# Shaping a nanobody against a Stenotrophomonas DUF6869 protein

The target is a DUF6869 domain-containing protein from Stenotrophomonas.

Target sequence: MEFLDRHALASAWVALQSATDGSALQSDSQWSAIQLNMMCIEDPEQAWGSVVEIFELSSDPWVLENLGAGPVETLLGLHGQFALNAIESYMSEKKAFLVVLTHVWRDALSPEVAQGLTSLTKRR

Starting nanobody (VHH), numbered sequentially rather than by an antibody scheme: EVQLVESGGGLVQPGRSLTLSCAASGFTISGYIMGWYRQAPGKQRELVAAIQNGGTLYADSVKGRFTISRDNAKNSIYLQMNSLRPEDTALYYCAALISSTAQKYWGQGTQVTVSS

The predicted pose of the binder on its target:
Amino acid sequence: MEFLDRHALASAWVALQSATDGSALQSDSQWSAIQLNMMCIEDPEQAWGSVVEIFELSSDPWVLENLGAGPVETLLGLHGQFALNAIESYMSEKKAFLVVLTHVWRDALSPEVAQGLTSLTKRR
Amino acid sequence: EVQLVESGGGLVQPGRSLTLSCAASGFTISGYIMGWYRQAPGKQRELVAAIQNGGTLYADSVKGRFTISRDNAKNSIYLQMNSLRPEDTALYYCAALISSTAQKYWGQGTQVTVSS
Repeated sequence: MEFLDRHALASAWVALQSATDGSALQSDSQWSAIQLNMMCIEDPEQAWGSVVEIFELSSDPWVLENLGAGPVETLLGLHGQFALNAIESYMSEKKAFLVVLTHVWRDALSPEVAQGLTSLTKRR
Repeated sequence: EVQLVESGGGLVQPGRSLTLSCAASGFTISGYIMGWYRQAPGKQRELVAAIQNGGTLYADSVKGRFTISRDNAKNSIYLQMNSLRPEDTALYYCAALISSTAQKYWGQGTQVTVSS
């Protein structure tokens, strides 16, 4: 089932990153990580929209690190050309997104996608 | 080779319960997203429930009636389906979402039919 409320998903995902193990906040927010991970596999356009929403909701370095090492890396690994195009388009207006890309593990990506990502991060 | 084998489907009356099982081989299920999907006649395949390390996700239509669980020792997942309704009639698939291979893996499905 696709989650229809992007803001609720993004808010729960952000909250989850700072939730204490065993807390009610963790229990109430864990669904968001599963749903976003599944969207990265099954619905990359909705997953990307949610990544953008998360980035715009939080400047917390821990949140941004997990965003890059989690769903952004997953999108690049599974839907590489789609993800590269989406990132390039977004960064033309939101250059600050570069910080998220610094957390993507390039060894997990195809050589072609890794090169594309390098081009994006080196050019601006 | 990665394989997922579902079992436990059948014909049941409305209001009854059924437990589906999915045994995985060729990989260790811990840490990966495992899920149950279903496809009713004439409809698109839809997510029913998913589980990943300490968390679960349910379709709204099954919340409170269905429970997904995982047994890492048996390399298996389960779907406990309570209070079954005719609209739960579908072919149920086990799925593994293995990000390290960029692959989704499917079982062949087990039929659940809820009918008077």

All structures and effects described here are predictions from a model, and real binding may differ.

## CDR3 and CDR2 along the target's helical surface

Round 1 introduces p.Ser99Leu in the binder's CDR3, and predicted binding is much stronger. Ser99 makes no consistent contact with the target, whereas Leu99 rests against the target's Asn37, Ile41 and Thr74, all in helices. Leucine's branched hydrocarbon side chain probably covers nonpolar surface that the short, polar serine leaves exposed. This variant becomes the template, the best design so far, on which new substitutions are made.

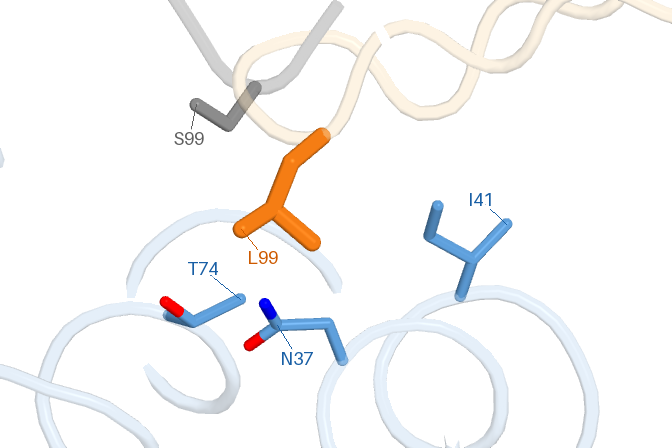
The p.Ser99Leu site, with the old side chain in gray, the new one in orange, and target residues Asn37, Ile41 and Thr74 in blue. Here and below, any dashes link polar atoms that lie close in one sampled model; the text follows the consensus of the predictions, so the two can differ.

In round 2, p.Ala50Trp in CDR2 is expected to reduce affinity sharply. Ala50 lightly touches the target's Ile34 and Met38, and with tryptophan there the nanobody cannot be placed on the target with confidence. The likely cause is an indole ring too large for the space around alanine's methyl group, so a light contact need not mean spare room. The template keeps Ala50.

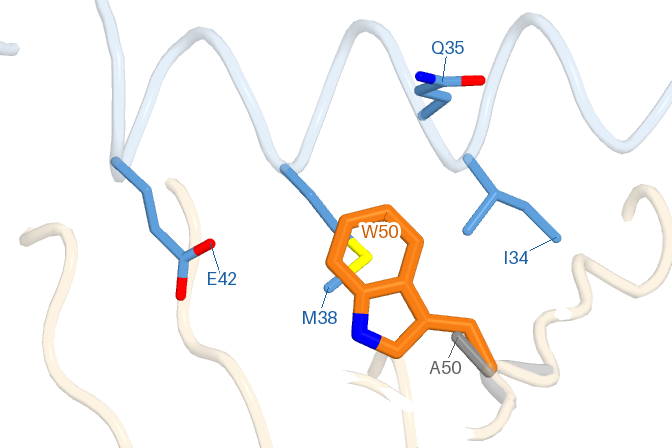
The p.Ala50Trp variant laid onto the earlier design's pose, with target residues Ile34, Gln35, Met38 and Glu42.

With p.Ala102Gly in CDR3, in round 3, the modelled interaction gets stronger. Ala102 sits against the target's Ile41 and Leu78, while Gly102 only grazes them, so added contact at this position cannot explain the gain. Glycine has no side chain and allows more backbone conformations, which may let the loop settle more comfortably. Gly102 joins Leu99 in the template.

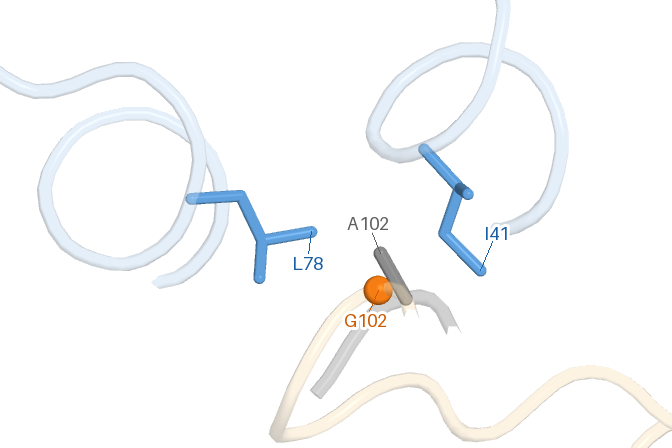
The p.Ala102Gly site beside target residues Ile41 and Leu78.

Round 4 tests p.Gly54Asp in CDR2, and predicted binding is about the same. Both glycine and aspartate make only glancing contact with the target's Gln30. The position seems to lie on the rim of the interface, where a carboxylate can stay in water at little cost or benefit. The substitution is not carried forward.

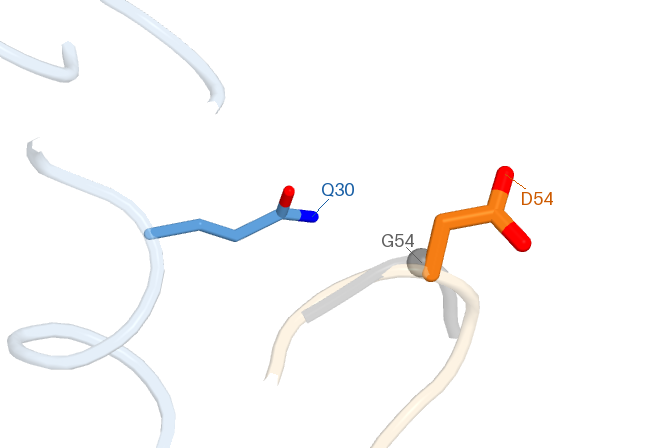
The p.Gly54Asp site with target residue Gln30.

In round 5, p.Gly102Ile in CDR3 makes the modelled interaction much weaker. Gly102 skims the target's Ile41 and Leu78, and the isoleucine variant has no reliable bound arrangement. Isoleucine looks like a good chemical match for those nonpolar neighbours, but it branches right beside the backbone and may crowd them or restrict the loop. Gly102 stays.

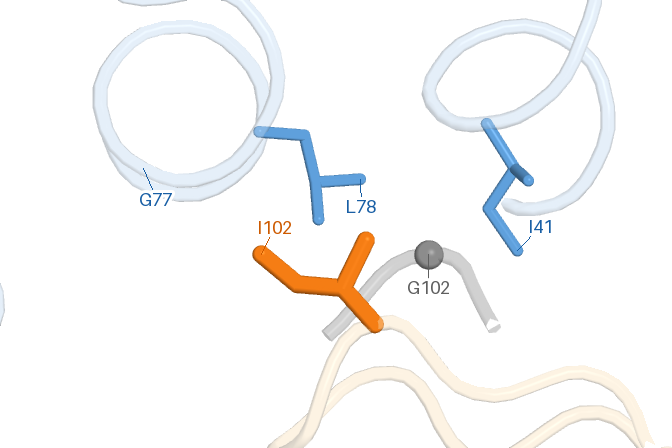
The p.Gly102Ile site with target residues Ile41, Gly77 and Leu78.

Round 6 brings p.Ala59Lys in CDR2, which is expected to leave affinity essentially unchanged. Ala59 only brushes Glu2, in a loop at the target's N terminus, and Lys59 does no more. Lysine could in principle pair with glutamate, but no salt bridge appears, perhaps because both side chains are mobile and well hydrated. The template retains Ala59.

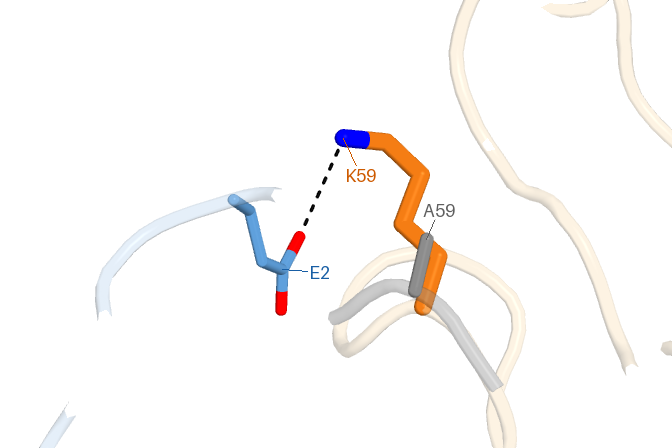
The p.Ala59Lys site with target residue Glu2.

Round 7 puts p.Gly102Trp into CDR3, and predicted binding is far weaker. Glycine's slight contact with the target's Ile41 and Leu78 gives way to a complex too uncertain to interpret. Glycine now outperforms alanine, and both large residues fare badly, which suggests that this part of the loop has little room for a side chain. The template is unchanged.

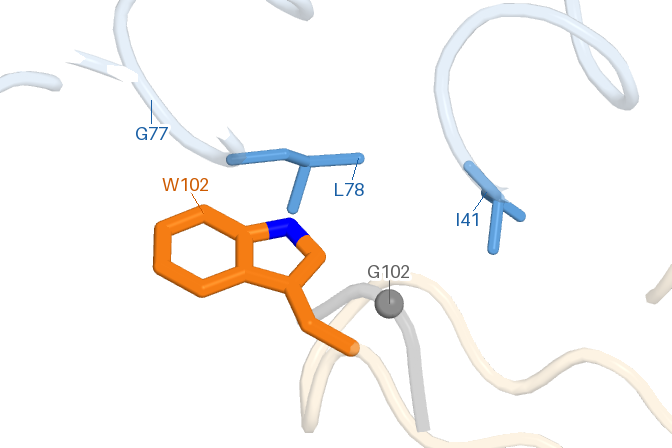
The p.Gly102Trp variant laid onto the earlier design's pose, with target residues Ile41, Gly77 and Leu78.

The substitution in round 8, p.Leu57Gln in CDR2, is expected to reduce affinity greatly. Leu57 nestles against the target's Trp31, Ile34 and Gln35, whereas the glutamine variant finds no convincing position on the target. The two residues are broadly similar in size, so the likely problem is a polar amide where the target's tryptophan and isoleucine favor hydrocarbon. Leu57 is kept.

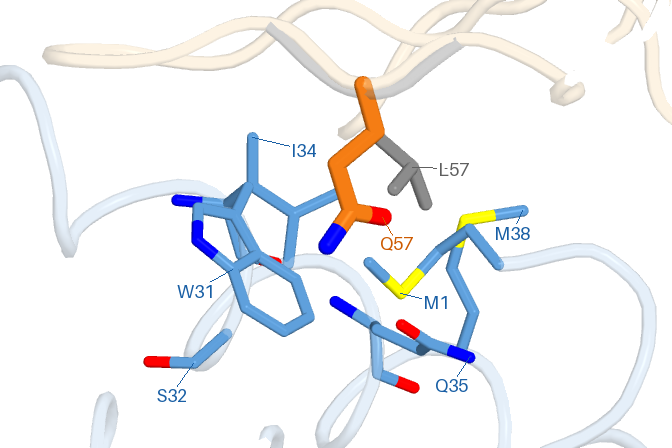
The p.Leu57Gln variant laid onto the earlier design's pose, with target residues including Trp31, Ile34, Gln35 and Met38.

## CDR3 near the target's Ile41, Thr74 and Leu78

In round 9, with p.Leu99Tyr, the modelled interaction gets much weaker. Leu99 contacts the target's Asn37, Ile41 and Thr74, while Tyr99 holds on to Asn37 and Thr74 but loses Ile41. The missing partner is the most hydrophobic of these, and a flat, rigid ring may be unable to fit against it as leucine does. Leucine remains in the template.

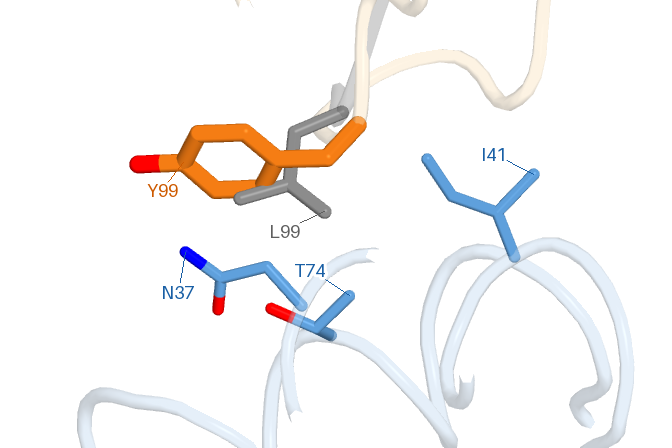
The p.Leu99Tyr site with target residues Asn37, Ile41 and Thr74.

Round 10 restores the starting residue with p.Leu99Ser, and predicted binding is much weaker. Leucine's close fit with the target's Asn37, Ile41 and Thr74 is replaced by faint contact with Ile41 and Leu78. This mirrors round 1 and shows that leucine's predicted advantage persists with Gly102 in the loop. The reversion is discarded.

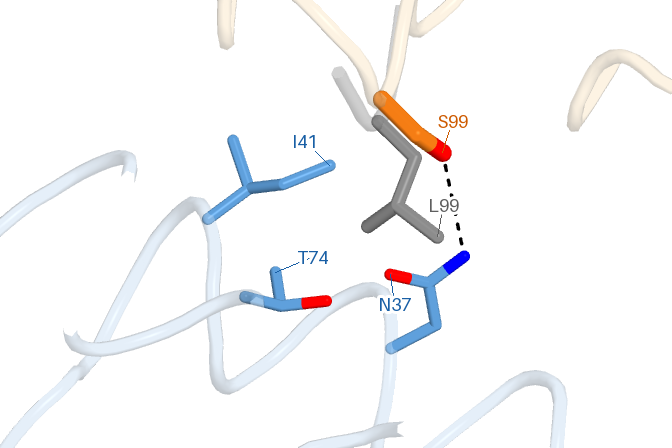
The p.Leu99Ser site with target residues Asn37, Ile41 and Thr74.

In round 11, p.Thr101Val is expected to reduce affinity. Thr101 and Val101 each just reach the target's Leu78, so the contacts do not account for the loss. Valine has nearly the shape of threonine, with a methyl in place of the hydroxyl, and that hydroxyl may suit exposure to water or help support the loop. The template keeps Thr101.

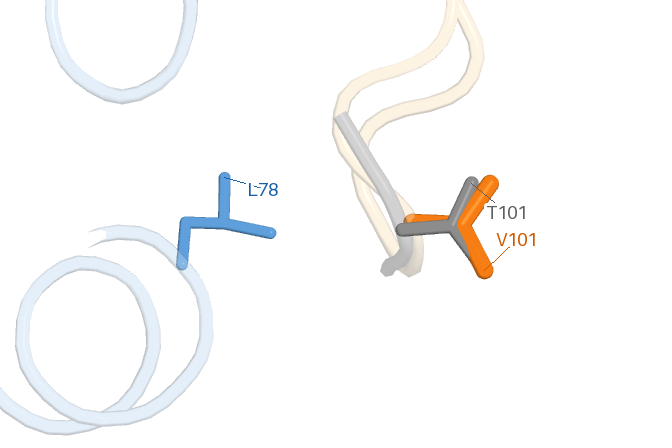
The p.Thr101Val site with target residue Leu78.

Round 12 makes the substitution p.Ile98Ser, and predicted binding is stronger. Neither isoleucine nor serine has more than marginal contact with the target's Ile41. The gains appear elsewhere: the binder's Ile33, in CDR1, now lies against the target's Asn37, and the binder's Leu97 against the target's Glu42. A smaller, polar residue at position 98 may therefore act indirectly, by letting other side chains seat better. Ser98 enters the template alongside Leu99 and Gly102.

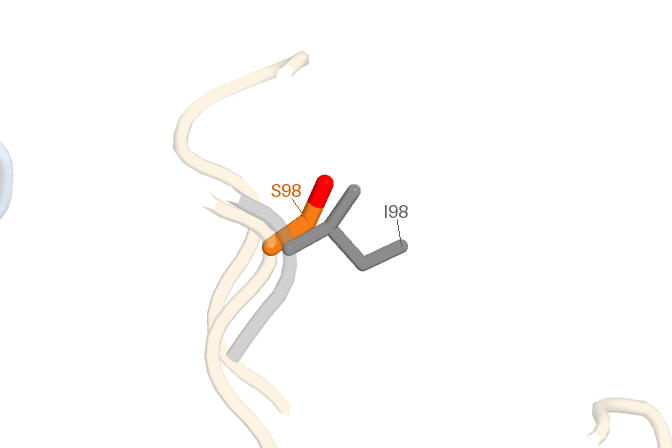
The p.Ile98Ser site, with no target residue near enough to be drawn.

## The rim and the contact patches of CDR2 and CDR3

With p.Asn53Gly in CDR2, in round 13, the modelled interaction stays about the same. Neither residue keeps up any contact with the target, so removing the amide side chain apparently takes nothing from the interface. Asn53 stays in the template.

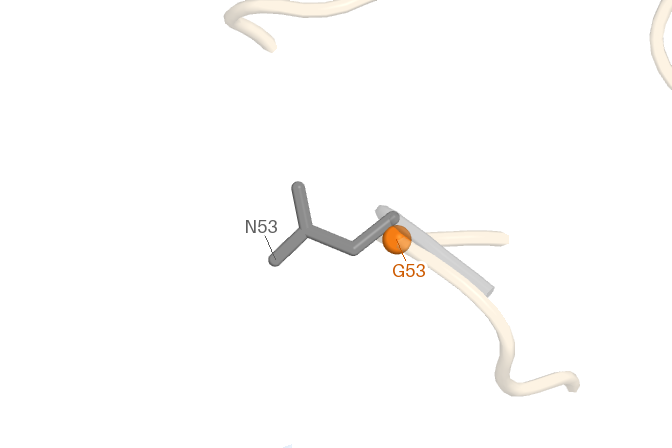
The p.Asn53Gly site, with no target residue close enough to show.

Round 14 tests p.Lys104Asn in CDR3, which is expected to reduce affinity severely. Lys104 lies along the target's Ile41 and Glu42, and in the starting design it also forms a salt bridge with Glu42. The asparagine variant gives no trustworthy model of the complex. Shorter and uncharged, asparagine probably supplies neither the hydrocarbon reach toward Ile41 nor the attraction to Glu42, though this round cannot separate the two effects. Lys104 is retained.

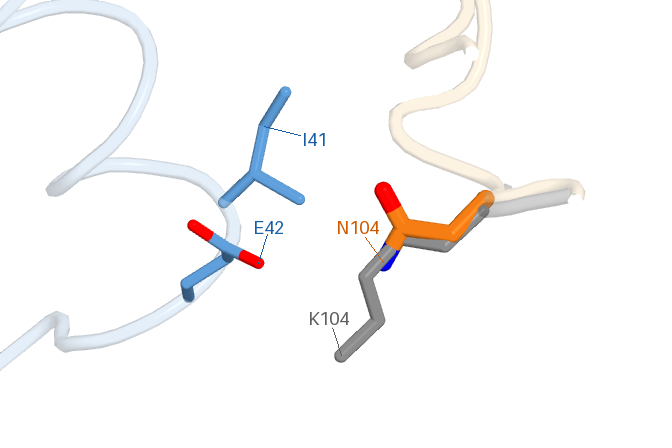
The p.Lys104Asn variant laid onto the earlier design's pose, with target residues Ile41 and Glu42.

In round 15, p.Leu99Trp in CDR3 leaves predicted binding far weaker. Where Leu99 fits closely against the target's Asn37, Ile41 and Thr74, Trp99 merely brushes Ile41, Thr74 and Leu78. The binder's Lys104 also loses its packing against the target's Ile41, as though the bulky ring disturbs the surrounding loop. Serine, tyrosine and tryptophan all lack leucine's firm contact with Ile41, a plausible common reason for their results. The template keeps Leu99.

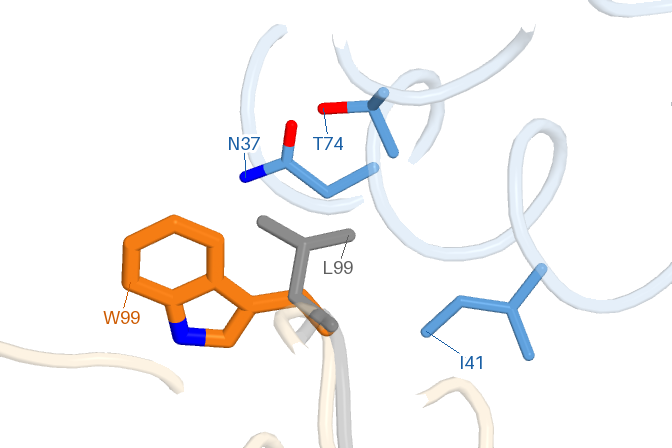
The p.Leu99Trp site with target residues Asn37, Ile41 and Thr74.

Round 16 introduces p.Leu57Phe in CDR2, and the modelled interaction gets much weaker. Leucine fits against the target's Trp31, Ile34 and Gln35, but with phenylalanine the nanobody's placement becomes uncertain. Since phenylalanine is also nonpolar, hydrophobicity alone appears insufficient. Together with the glutamine result, this suggests a site that needs both leucine's chemistry and its compact, branched shape. Leu57 stays.

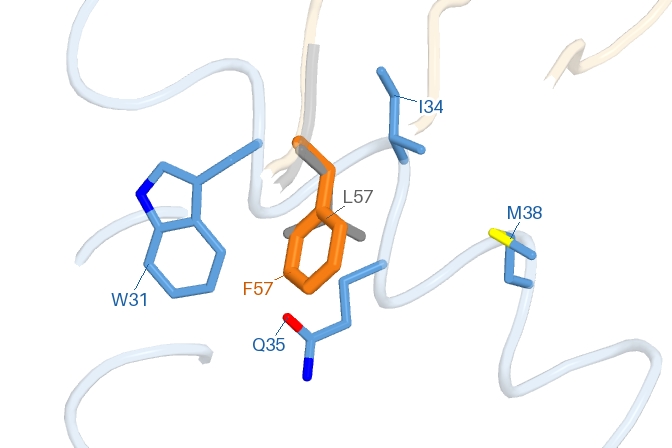
The p.Leu57Phe site with target residues Trp31, Ile34, Gln35 and Met38.

In round 17, p.Gly54Asn in CDR2 leaves predicted binding much as it was. Glycine's faint contact with the target's Gln30 disappears with asparagine, while the binder's Leu97 gains packing against the target's Met38 without a clear net benefit. As with aspartate, position 54 seems to tolerate a small polar side chain. The substitution is not adopted.

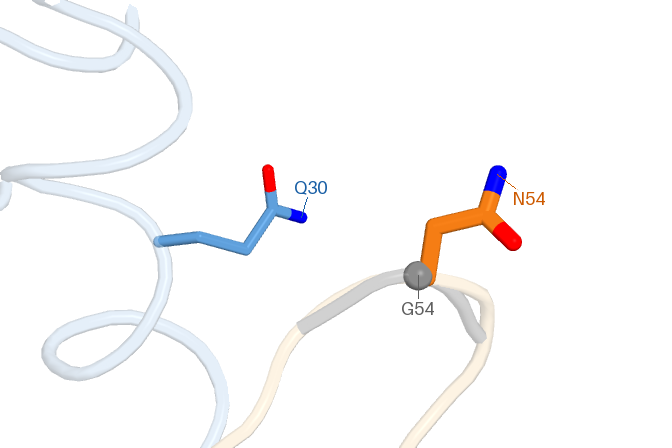
The p.Gly54Asn site with target residue Gln30.

## The interface as a whole

The best design is the template from round 12, p.Ile98Ser/p.Leu99 and Gly102 together, or relative to the start, p.Ile98Ser/p.Ser99Leu/p.Ala102Gly. Its predicted binding is much stronger than that of the starting nanobody, and its interface is modelled with confidence.

Final sequence: EVQLVESGGGLVQPGRSLTLSCAASGFTISGYIMGWYRQAPGKQRELVAAIQNGGTLYADSVKGRFTISRDNAKNSIYLQMNSLRPEDTALYYCAALSLSTGQKYWGQGTQVTVSS

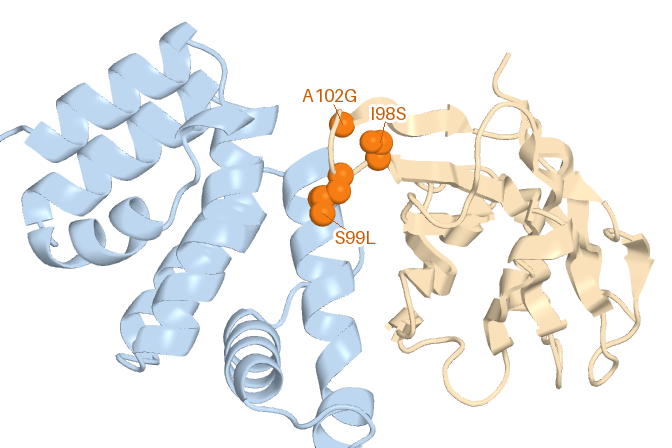
The whole final complex, with the target in pale blue, the binder in pale orange and the side chains that differ from the start as orange spheres.

The predictions favor a binder that covers the target's helical Ile34, Met38 and Ile41 with well-fitted aliphatic side chains. The binder's Leu57 meets the target's Trp31, Ile34 and Gln35, and its Leu99 meets Asn37, Ile41 and Thr74. At both positions, leucine does far better than the polar and aromatic alternatives tried. At binder position 104, beside the target's Ile41 and Glu42, the long, positively charged lysine is strongly preferred to asparagine.

Other contacts come from positions that no round varies, so their preferences remain untested. The binder's Ile33 and Leu47 cover the target's Met38, and its Leu97 lies against Ile41 and Glu42. Hydrogen bonds link the binder's Tyr37 to the target's Glu42, and the binder's Gln52 to the target's Asn37. The binder's Asp60 has a backbone hydrogen bond with the target's Glu2, although this brings two negative charges close together.

Around these contacts, the predictions favor small binder residues: alanine over tryptophan at 50, serine over isoleucine at 98, and glycine over everything tried at 102. They also prefer threonine to valine at 101, and are indifferent to the substitutions tried at 53, 54 and 59. The main things they suggest avoiding are bulk at 50 or 102, a polar or aromatic replacement for Leu57 or Leu99, and a short, neutral side chain at 104.